# Exploring a minibinder's interface with a DUF6362 protein

The target is a DUF6362 domain-containing protein from Rhizorhabdus sp.

Target sequence: MITEAEEAMLWLRWLEKDDAQIVWLRANRTPWKKICWEVGLSRPAANRHWQYGIAVITWRLNGRAPSAKRSRRFVVENADRLSRKIVM

Starting binder sequence: MSKLERAIRATEEILATQPLTDTDRPLFRYILSLLRSLKAAEEGGDEEEARRIRRILSDPEVWKFILGLISPHLYEILARLQRIVQEAVA

Structure prediction before any mutation:
């Protein structure tokens, strides 16, 4: 039986590689300390990649793609208004 | 030994013997989980589930994504595994 993390793998194809790696590691319950070592980032920087990756997935699951012209901050801040389908 | 059992064994061997990062290991576990689920679906006669899993394992975009995240020392290993898996699901 395929787990939720395994189904989420298909969604990771929407993400830039650095964002996807961190979302993947979190989906597999990797502790932040190990993530930071693996990707060579501080915890705040790694968390920003994670937040953005989740936001992009949220937009895509609601039938939208973030415009390349939108800042990463805008995409993250507006994902909550779209998030009801993910929370299901 | 069937092609599917061969694919399962190949994936298990990679997990048991290769140096894998915290990014690499779940990628091979994902492949293994799909292969084991396919075997269970075929044995249980769940053809809809079996077709769904074969579609995932035959999708070149899935393998391209895995390749994009995996450590470079595993590139040839992944290419060989992909061929074995694709033959098993053809």
């Amino acid at each position: 039986m395929i787990t939720e993390a395994e189904e989420a793998m298909l969604w990771l194809r929407w993400l830039e590689k650095d964002d996807a790696q961190i979302v993947w590691l979190r989906a597999n319950r990797t502790p932040w300390k190990k993530i930071c070592w693996e990707v060579g980032l501080s915890r705040p920087a790694a968390n920003r990649h994670w937040q953005y990756g989740i936001a992009v997935i949220t937009w895509r699951l609601n039938g939208r793609a973030p415009s390349a012209k939108r800042s990463r901050r805008f995409v993250v801040e507006n994902a909550d208004r779209l998030s009801r389908k993910i929370v299901m | 030994m069937s092609k599917l059992e061969r694919a399962i064994r190949a994936t298990e061997e990679i997990l048991a013997t290769q140096p894998l990062t915290d990014t690499d290991r779940p990628l091979f576990r994902y492949i293994l989980s799909l292969l084991r689920s396919l075997k269970a679906a075929e044995e249980g006669g769940d053809e809809e589930e079996a077709r769904r899993i074969r579609r995932i394992l035959s999708d070149p975009e899935v393998w391209k994504f895995i390749l994009g995240l995996i450590s470079p020392h595993l590139y040839e290993i992944l290419a060989r595994l992909q061929r074995i898996v694709q033959e098993a699901v053809a």

Every structure and effect on binding described here is a computed prediction, presumably a reasonable guess but not a measurement.

## Binder helices 2 and 4

Design 1. The template is the best design so far, at this point the starting binder. Is a gain, a loss or no change in binding predicted from the substitutions D22→N/L27→Q?

Result: A large predicted loss. In the template, binder D22 forms a salt bridge with target K34, while binder L27 rests against target M9 and W24. The variant has no reliable bound structure. Removing the charge or making a hydrophobic contact polar could each do harm, and this pair cannot separate the two.

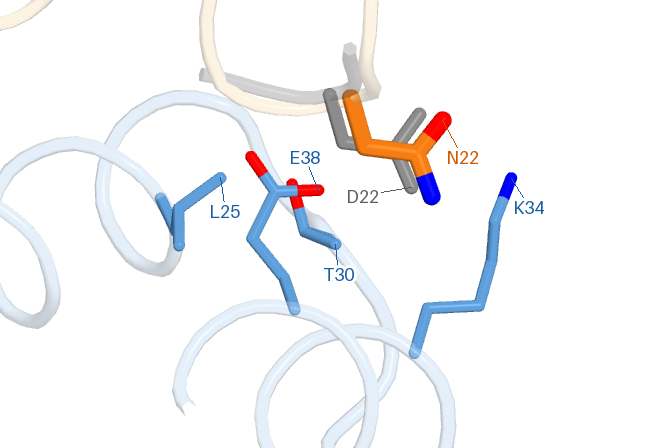
D22→N overlaid on the template's pose near target L25, T30, K34 and E38, with the old side chain gray, the new one orange and target residues blue. Dashes in these pictures mark polar contacts in a single prediction; some don't hold up in repeat predictions, and the text doesn't count them.

Design 2. Would the D59→Y/F65→I variant be expected to bind less well than the template?

Result: Yes, it is predicted to bind far less well. Binder D59, in a loop, pairs with target R13, and F65 in helix 4 nestles among target M9, L12, R13 and A20. The variant cannot be placed with confidence. Tyrosine lacks the charge and isoleucine the broad ring, so either may be responsible.

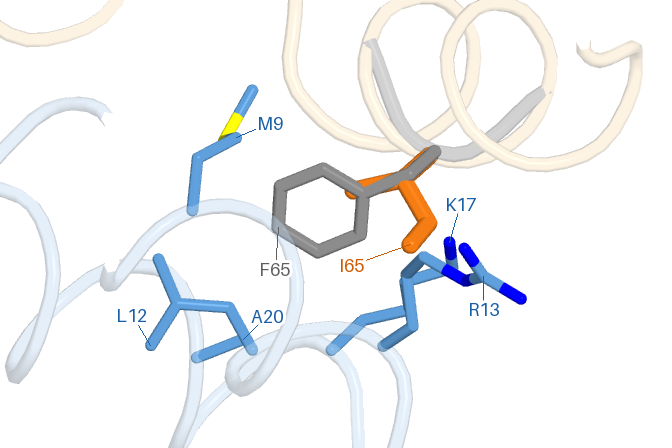
F65→I overlaid on the template's pose, with target M9, L12, R13 and A20.

Design 3. How does L27→V/D59→N look for binding?

Result: Poor; predicted binding deteriorates sharply. Valine shortens the side chain that reaches target M9 and W24, and asparagine neutralizes the partner of target R13. Both substitutions look conservative, yet together they leave no convincing complex, and their individual costs are unknown.

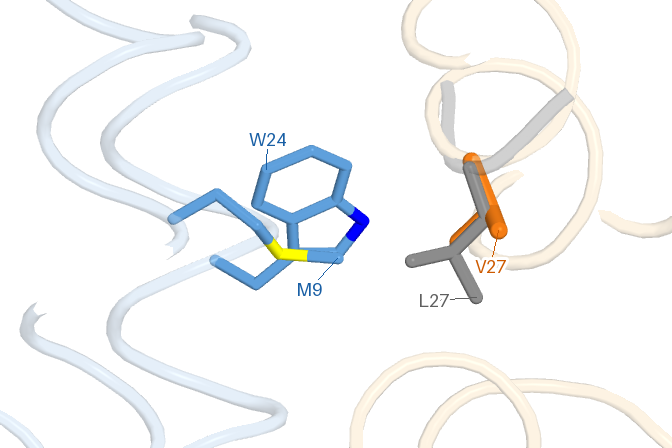
L27→V overlaid on the template's pose, with target M9 and W24.

## The start of binder helix 2

Design 4. Imagine a binder that differs from the template only by D22→R. How would its affinity compare?

Result: Much lower predicted affinity. Binder D22 lies near both K34 and E38 of the target, so a positive side chain could in principle pair with the glutamate. No dependable binding arrangement emerges, however, which suggests that complementing the lysine matters more, or that arginine is too bulky here.

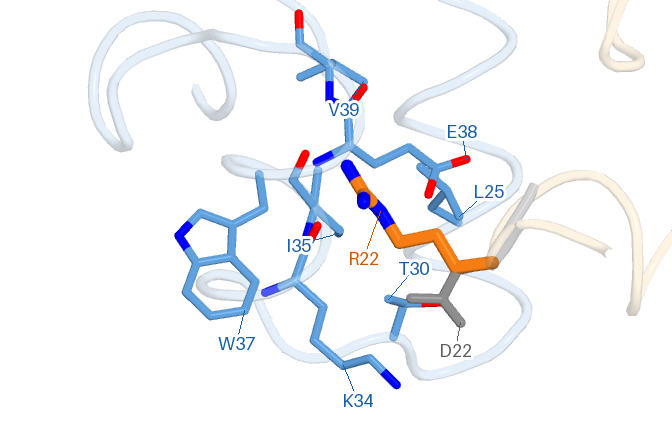
D22→R overlaid on the template's pose, with target T30, K34, W37 and E38.

Design 5. Assume T21→L is introduced. Is binding predicted to drop?

Result: Yes, it is predicted to drop steeply. Binder T21, in the loop leading into helix 2, touches target E38 and hydrogen bonds to it. Leucine would put a larger, nonpolar group beside that carboxylate. This is a plausible cost, though there is no trustworthy structure of the complex to confirm it.

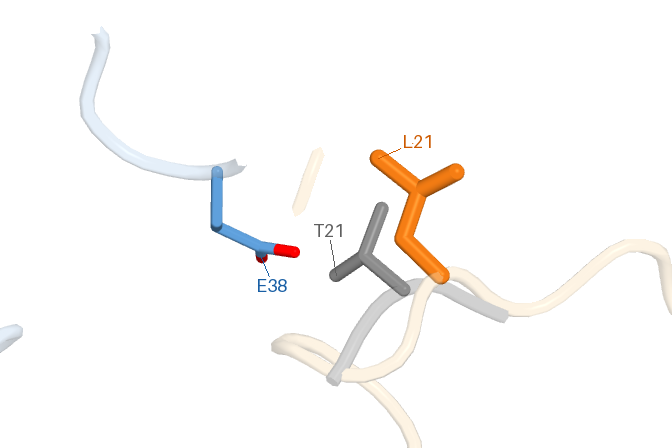
T21→L overlaid on the template's pose, with target E38.

Design 6. Where does T23→F belong: stronger binder, weaker binder or no change?

Result: A much weaker binder, as modelled. The small hydroxyl-bearing side chain of binder T23 hydrogen bonds to target Q21 and E38. A phenyl ring cannot replace those bonds and may crowd the site. How the variant would sit on the target is uncertain.

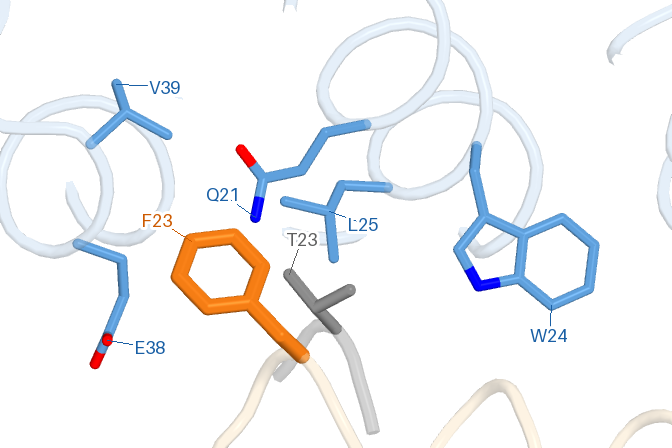
T23→F beside target Q21, W24, L25 and E38.

Design 7. Gain, loss or no change from P26→Q/K64→W?

Result: A large loss in predicted binding. Binder P26 lies against target W24 and N28, whereas K64 in helix 4 only grazes target K17. Both replacements add bulk, but without a well-defined complex neither can be singled out. The starting binder remains the template.

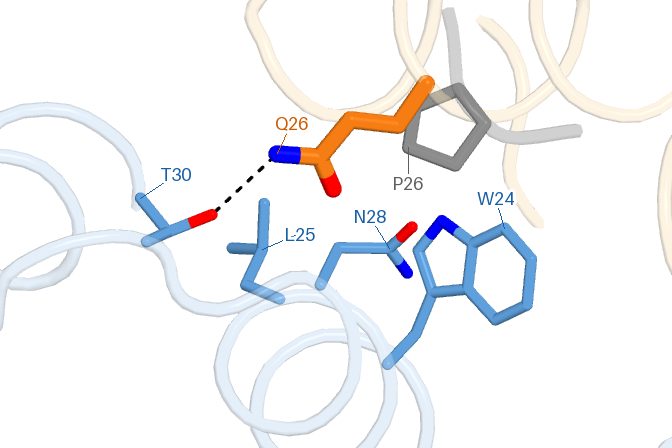
P26→Q beside target W24, L25, N28 and T30.

Design 8. Would the P26→S variant bind less well than the template?

Result: No, it is predicted to bind better, and it becomes the template. Serine keeps proline's contacts with target W24 and N28 and adds a hydrogen bond to W24, a likely source of the gain.

Other contacts shift too. Binder Y30 now meets target W24, and binder G68 makes a backbone hydrogen bond to target K17. Meanwhile, binder T21 loses its hydrogen bond to target E38, and T23 gives up its packing against target Q21 and its backbone bond to W24. The T21 bond is thus dispensable here, so its loss may not fully explain design 5.

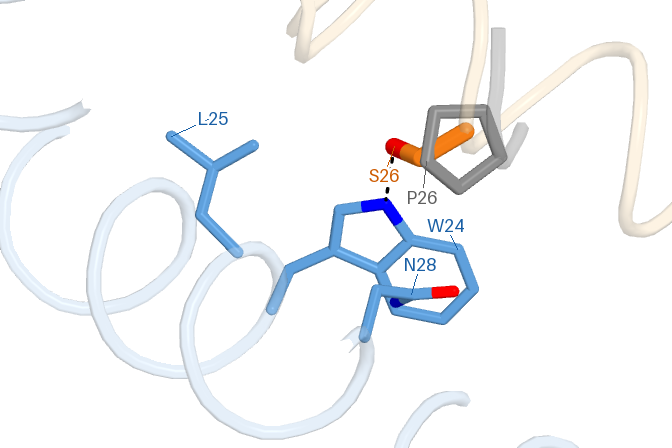
P26→S beside target W24, L25 and N28.

Design 9. How does D22→E look for binding?

Result: Promising: predicted binding improves, and E22 joins S26 in the template. Glutamate keeps the backbone hydrogen bond to target E38 and lies against target K34, though without aspartate's salt bridge. Its charge also no longer sits close to that of E38. The extra methylene may relieve repulsion while keeping an acidic group in the lysine's neighborhood.

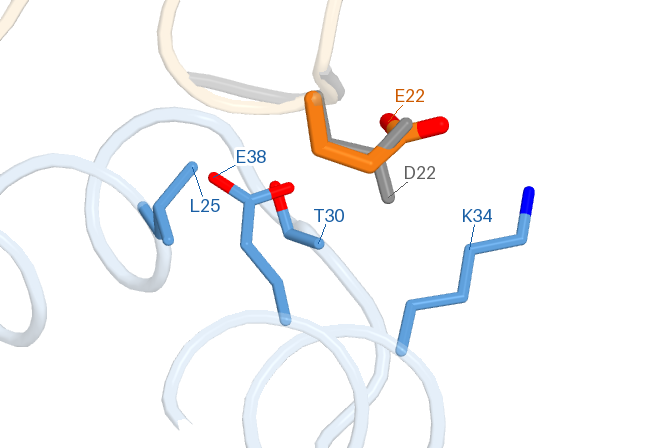
D22→E beside target L25, T30, K34 and E38.

## Around target R13, Q21 and W24

Design 10. Imagine the template altered only by Y30→F/L69→E. How would its affinity compare?

Result: Lower predicted affinity. In helix 2, binder F30 keeps tyrosine's contacts with target M9 and W24 and adds A5 and E6. In helix 4, binder E69 still touches target Q21 but loses leucine's contact with K17 and forms no salt bridge in return. That lost packing is a plausible cause, although the missing tyrosine hydroxyl could also matter.

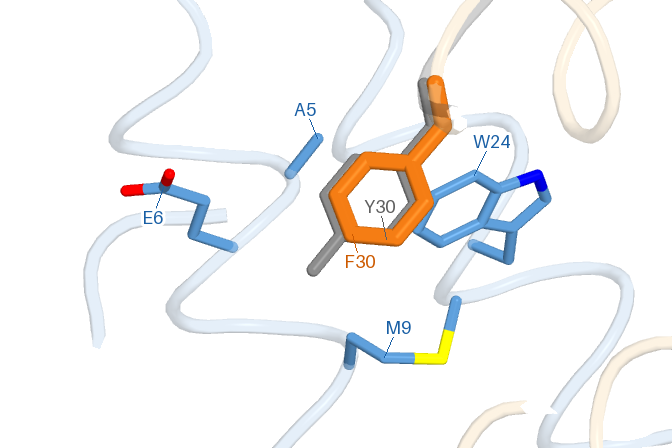
Y30→F beside target A5, E6, M9 and W24.

Design 11. Assume E61→D is introduced. Is binding predicted to drop?

Result: No, it is predicted to stay about level, and the template keeps E61. This helix 4 glutamate only brushes target R13, whereas aspartate settles against it and forms a salt bridge. The new contact brings no clear benefit, perhaps because pairing charges also costs them favorable interactions with water.

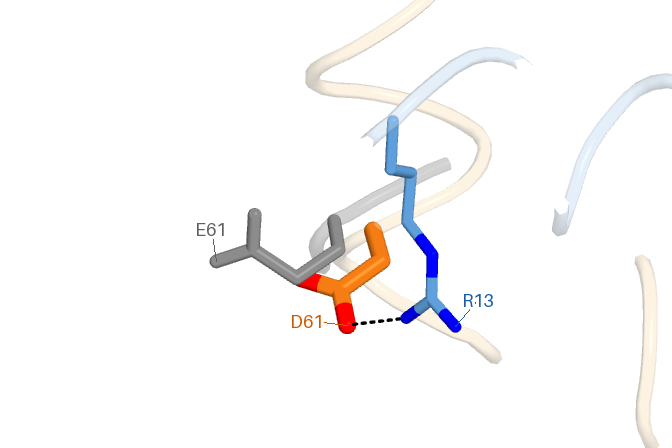
E61→D beside target R13.

Design 12. Which bin fits L27→I/L69→E: stronger binder, weaker binder or no change?

Result: A far weaker binder, by prediction. Binder I27 still meets target W24, E69 again lacks the contact with target K17, and binder R52 newly touches target I2. These contacts do not explain so large a loss. Since design 10 shares L69→E and suffers less, isoleucine's branching near the helix backbone may add a penalty.

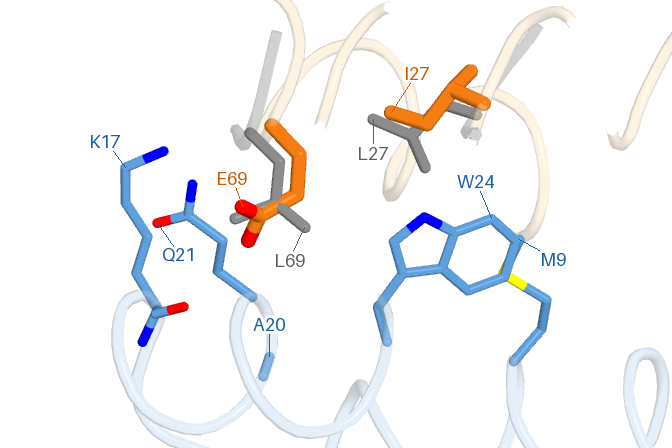
L69→E and L27→I among target M9, K17, A20, Q21 and W24.

Design 13. Gain, loss or no change from T23→L?

Result: A predicted loss. Leucine fits against target Q21, W24 and L25 and retains the backbone bond to E38, and binder E22 gains contact with that same glutamate. Threonine's side-chain hydrogen bonds to Q21 and E38 disappear, however. Together with T23→F, this suggests that nonpolar packing cannot replace the polar contacts here.

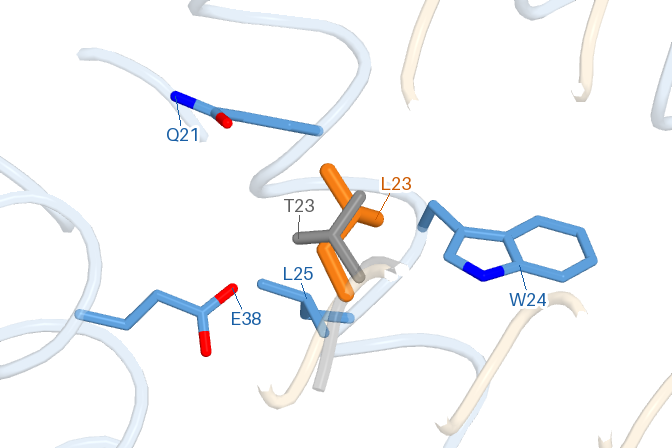
T23→L beside target Q21, W24, L25 and E38.

## The target W24 patch and the loop before binder helix 4

Design 14. Would the S26→T/D59→P variant bind less well than the template?

Result: Yes, far less well in the prediction. Threonine adds a methyl group where binder S26 fits against target W24 and N28. Binder D59 now only skims target L10, but proline could distort its loop. No credible complex emerges to distinguish these possibilities.

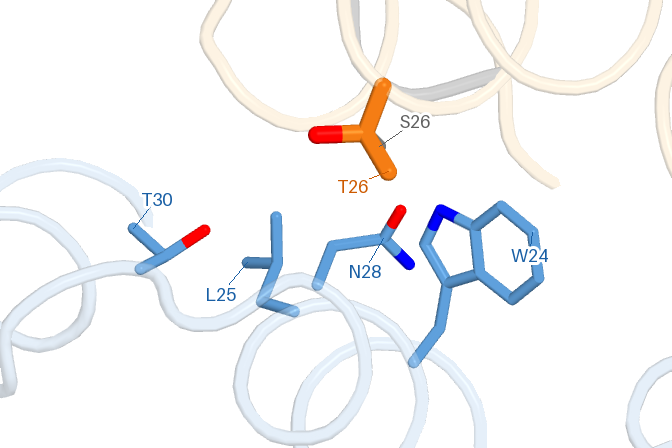
S26→T overlaid on the template's pose, with target W24, L25, N28 and T30.

Design 15. How does L27→Q alone look for binding?

Result: Poor; modelled binding deteriorates. Glutamine still lies against target W24, but binder V62 loses its contact with target M9. A polar amide probably supports this hydrophobic cluster less well than leucine does. The losses in pairs containing valine or isoleucine hint that shape matters too.

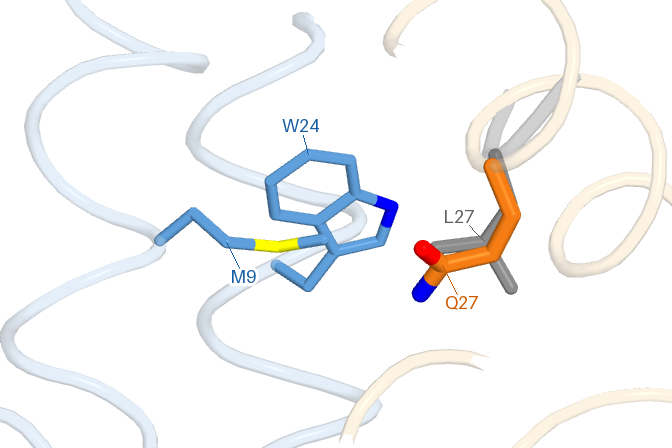
L27→Q beside target M9 and W24.

Design 16. Imagine that D59→R is the only difference from the template. How would affinity compare?

Result: Much lower computed affinity. Binder D59 has only a glancing contact with target L10, which does not account for the effect, and the variant finds no reliable placement. One possibility is repulsion from target R13, the aspartate's partner in the starting binder. Another is that the loop's shape depends on this residue.

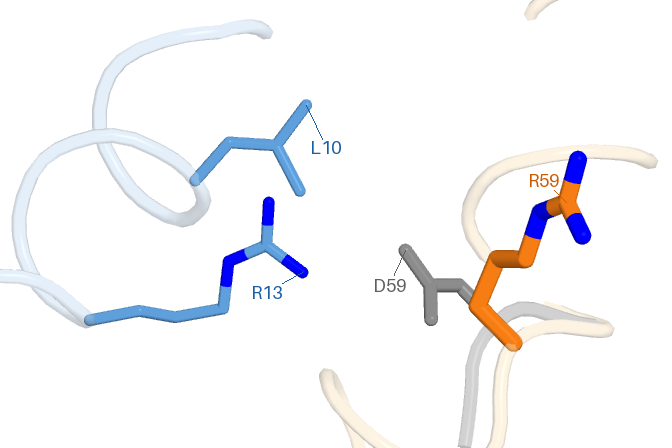
D59→R overlaid on the template's pose, with target L10 and R13.

Design 17. Assume L27→Q/D59→E is introduced. Is binding predicted to drop?

Result: Yes, it is predicted to drop. Binder Q27 stays against target W24, while E59 comes near the like charge of target E6. Elsewhere, binder R52 meets target T3 and binder E61 forms a salt bridge with target R13. The outcome resembles that of L27→Q alone, suggesting that position 59 tolerates glutamate better than arginine.

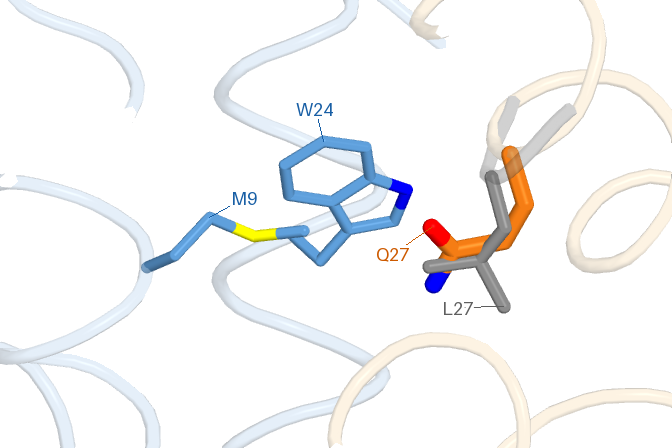
L27→Q with target M9 and W24 alongside.

## Near target E7, K17 and K34

Design 18. How would you sort L34→R/L69→F: stronger binder, weaker binder or no change?

Result: A much stronger predicted binder, and both substitutions enter the template. In helix 2, binder L34 hardly reaches target E6, whereas R34 forms a salt bridge with target E7. Binder Y30 and I56 now also lie against E7, with Y30 adding a hydrogen bond.

In helix 4, binder F69 keeps leucine's contacts with target K17 and Q21 and extends to A20. Matching an acidic site with arginine and covering more surface with a ring are both plausible benefits, but neither substitution is tested alone.

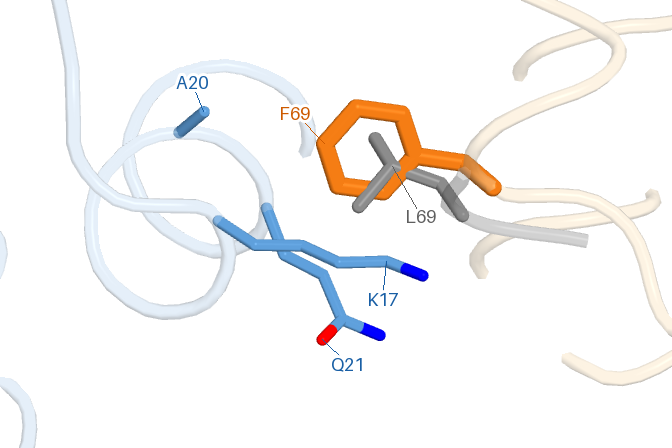
L69→F beside target K17, A20 and Q21.

Design 19. Gain, loss or no change from E22→R?

Result: A large predicted loss, so the template keeps E22. The glutamate rests against target T30 and K34 and makes a backbone hydrogen bond to E38. As in design 4, arginine leaves no convincing complex, consistent with a poor fit for a long, positive side chain beside target K34.

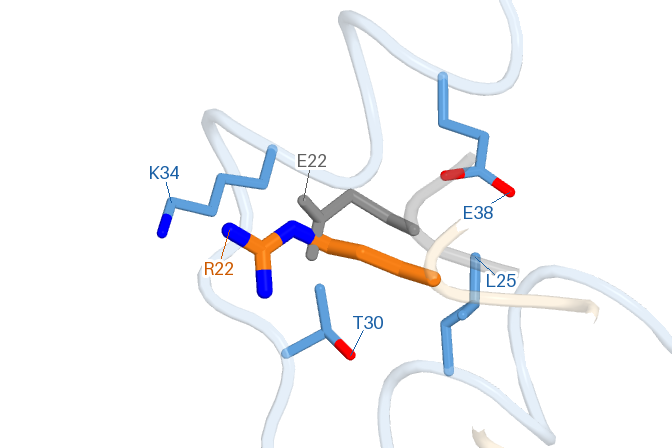
E22→R overlaid on the template's pose, with target L25, T30, K34 and E38.

## The whole interface

The best binder overall is design 18, which carries D22→E/P26→S/L34→R/L69→F. It is predicted to bind far better than the starting binder, and its interface is modelled with confidence.

Final sequence: MSKLERAIRATEEILATQPLTETDRSLFRYILSRLRSLKAAEEGGDEEEARRIRRILSDPEVWKFILGFISPHLYEILARLQRIVQEAVA

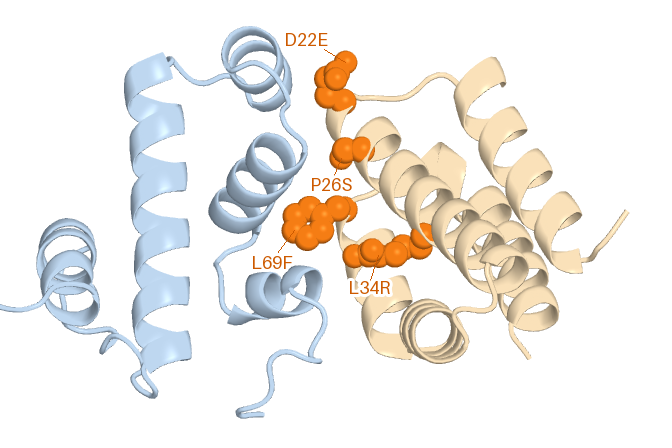
The final complex, with the target pale blue, the binder pale orange and the side chains that differ from the start as orange spheres.

Along binder helix 2, the predictions favor an acid at 22, preferably glutamate, beside target K34. They favor small hydroxyl side chains nearby: threonine at 23 for target Q21 and E38, and serine at 26 for target W24. Leucine is the best residue tried at 27, also against W24. Binder Y30 and R34 supply polar partners for target E7, with I56 of helix 3 packed alongside.

Along helix 4, the favored design uses aromatic rings, with F65 against target M9, L12 and W24, and F69 against target K17, A20 and Q21. The evidence for both, as for R34, comes from paired substitutions. Binder V62 and I66 add hydrophobic contacts with target L10 and M9, G68 bonds through the backbone to target K17, and either acid at 61 can pair with target R13.

The predictions argue against arginine at binder position 22 or 59, leucine at 21, large hydrophobic residues at 23 and glutamine at 27. Glutamate at 69 is also suspect, though it appears only in pairs. Overall, they favor matching each site's charge, polarity and shape over simply adding contacts.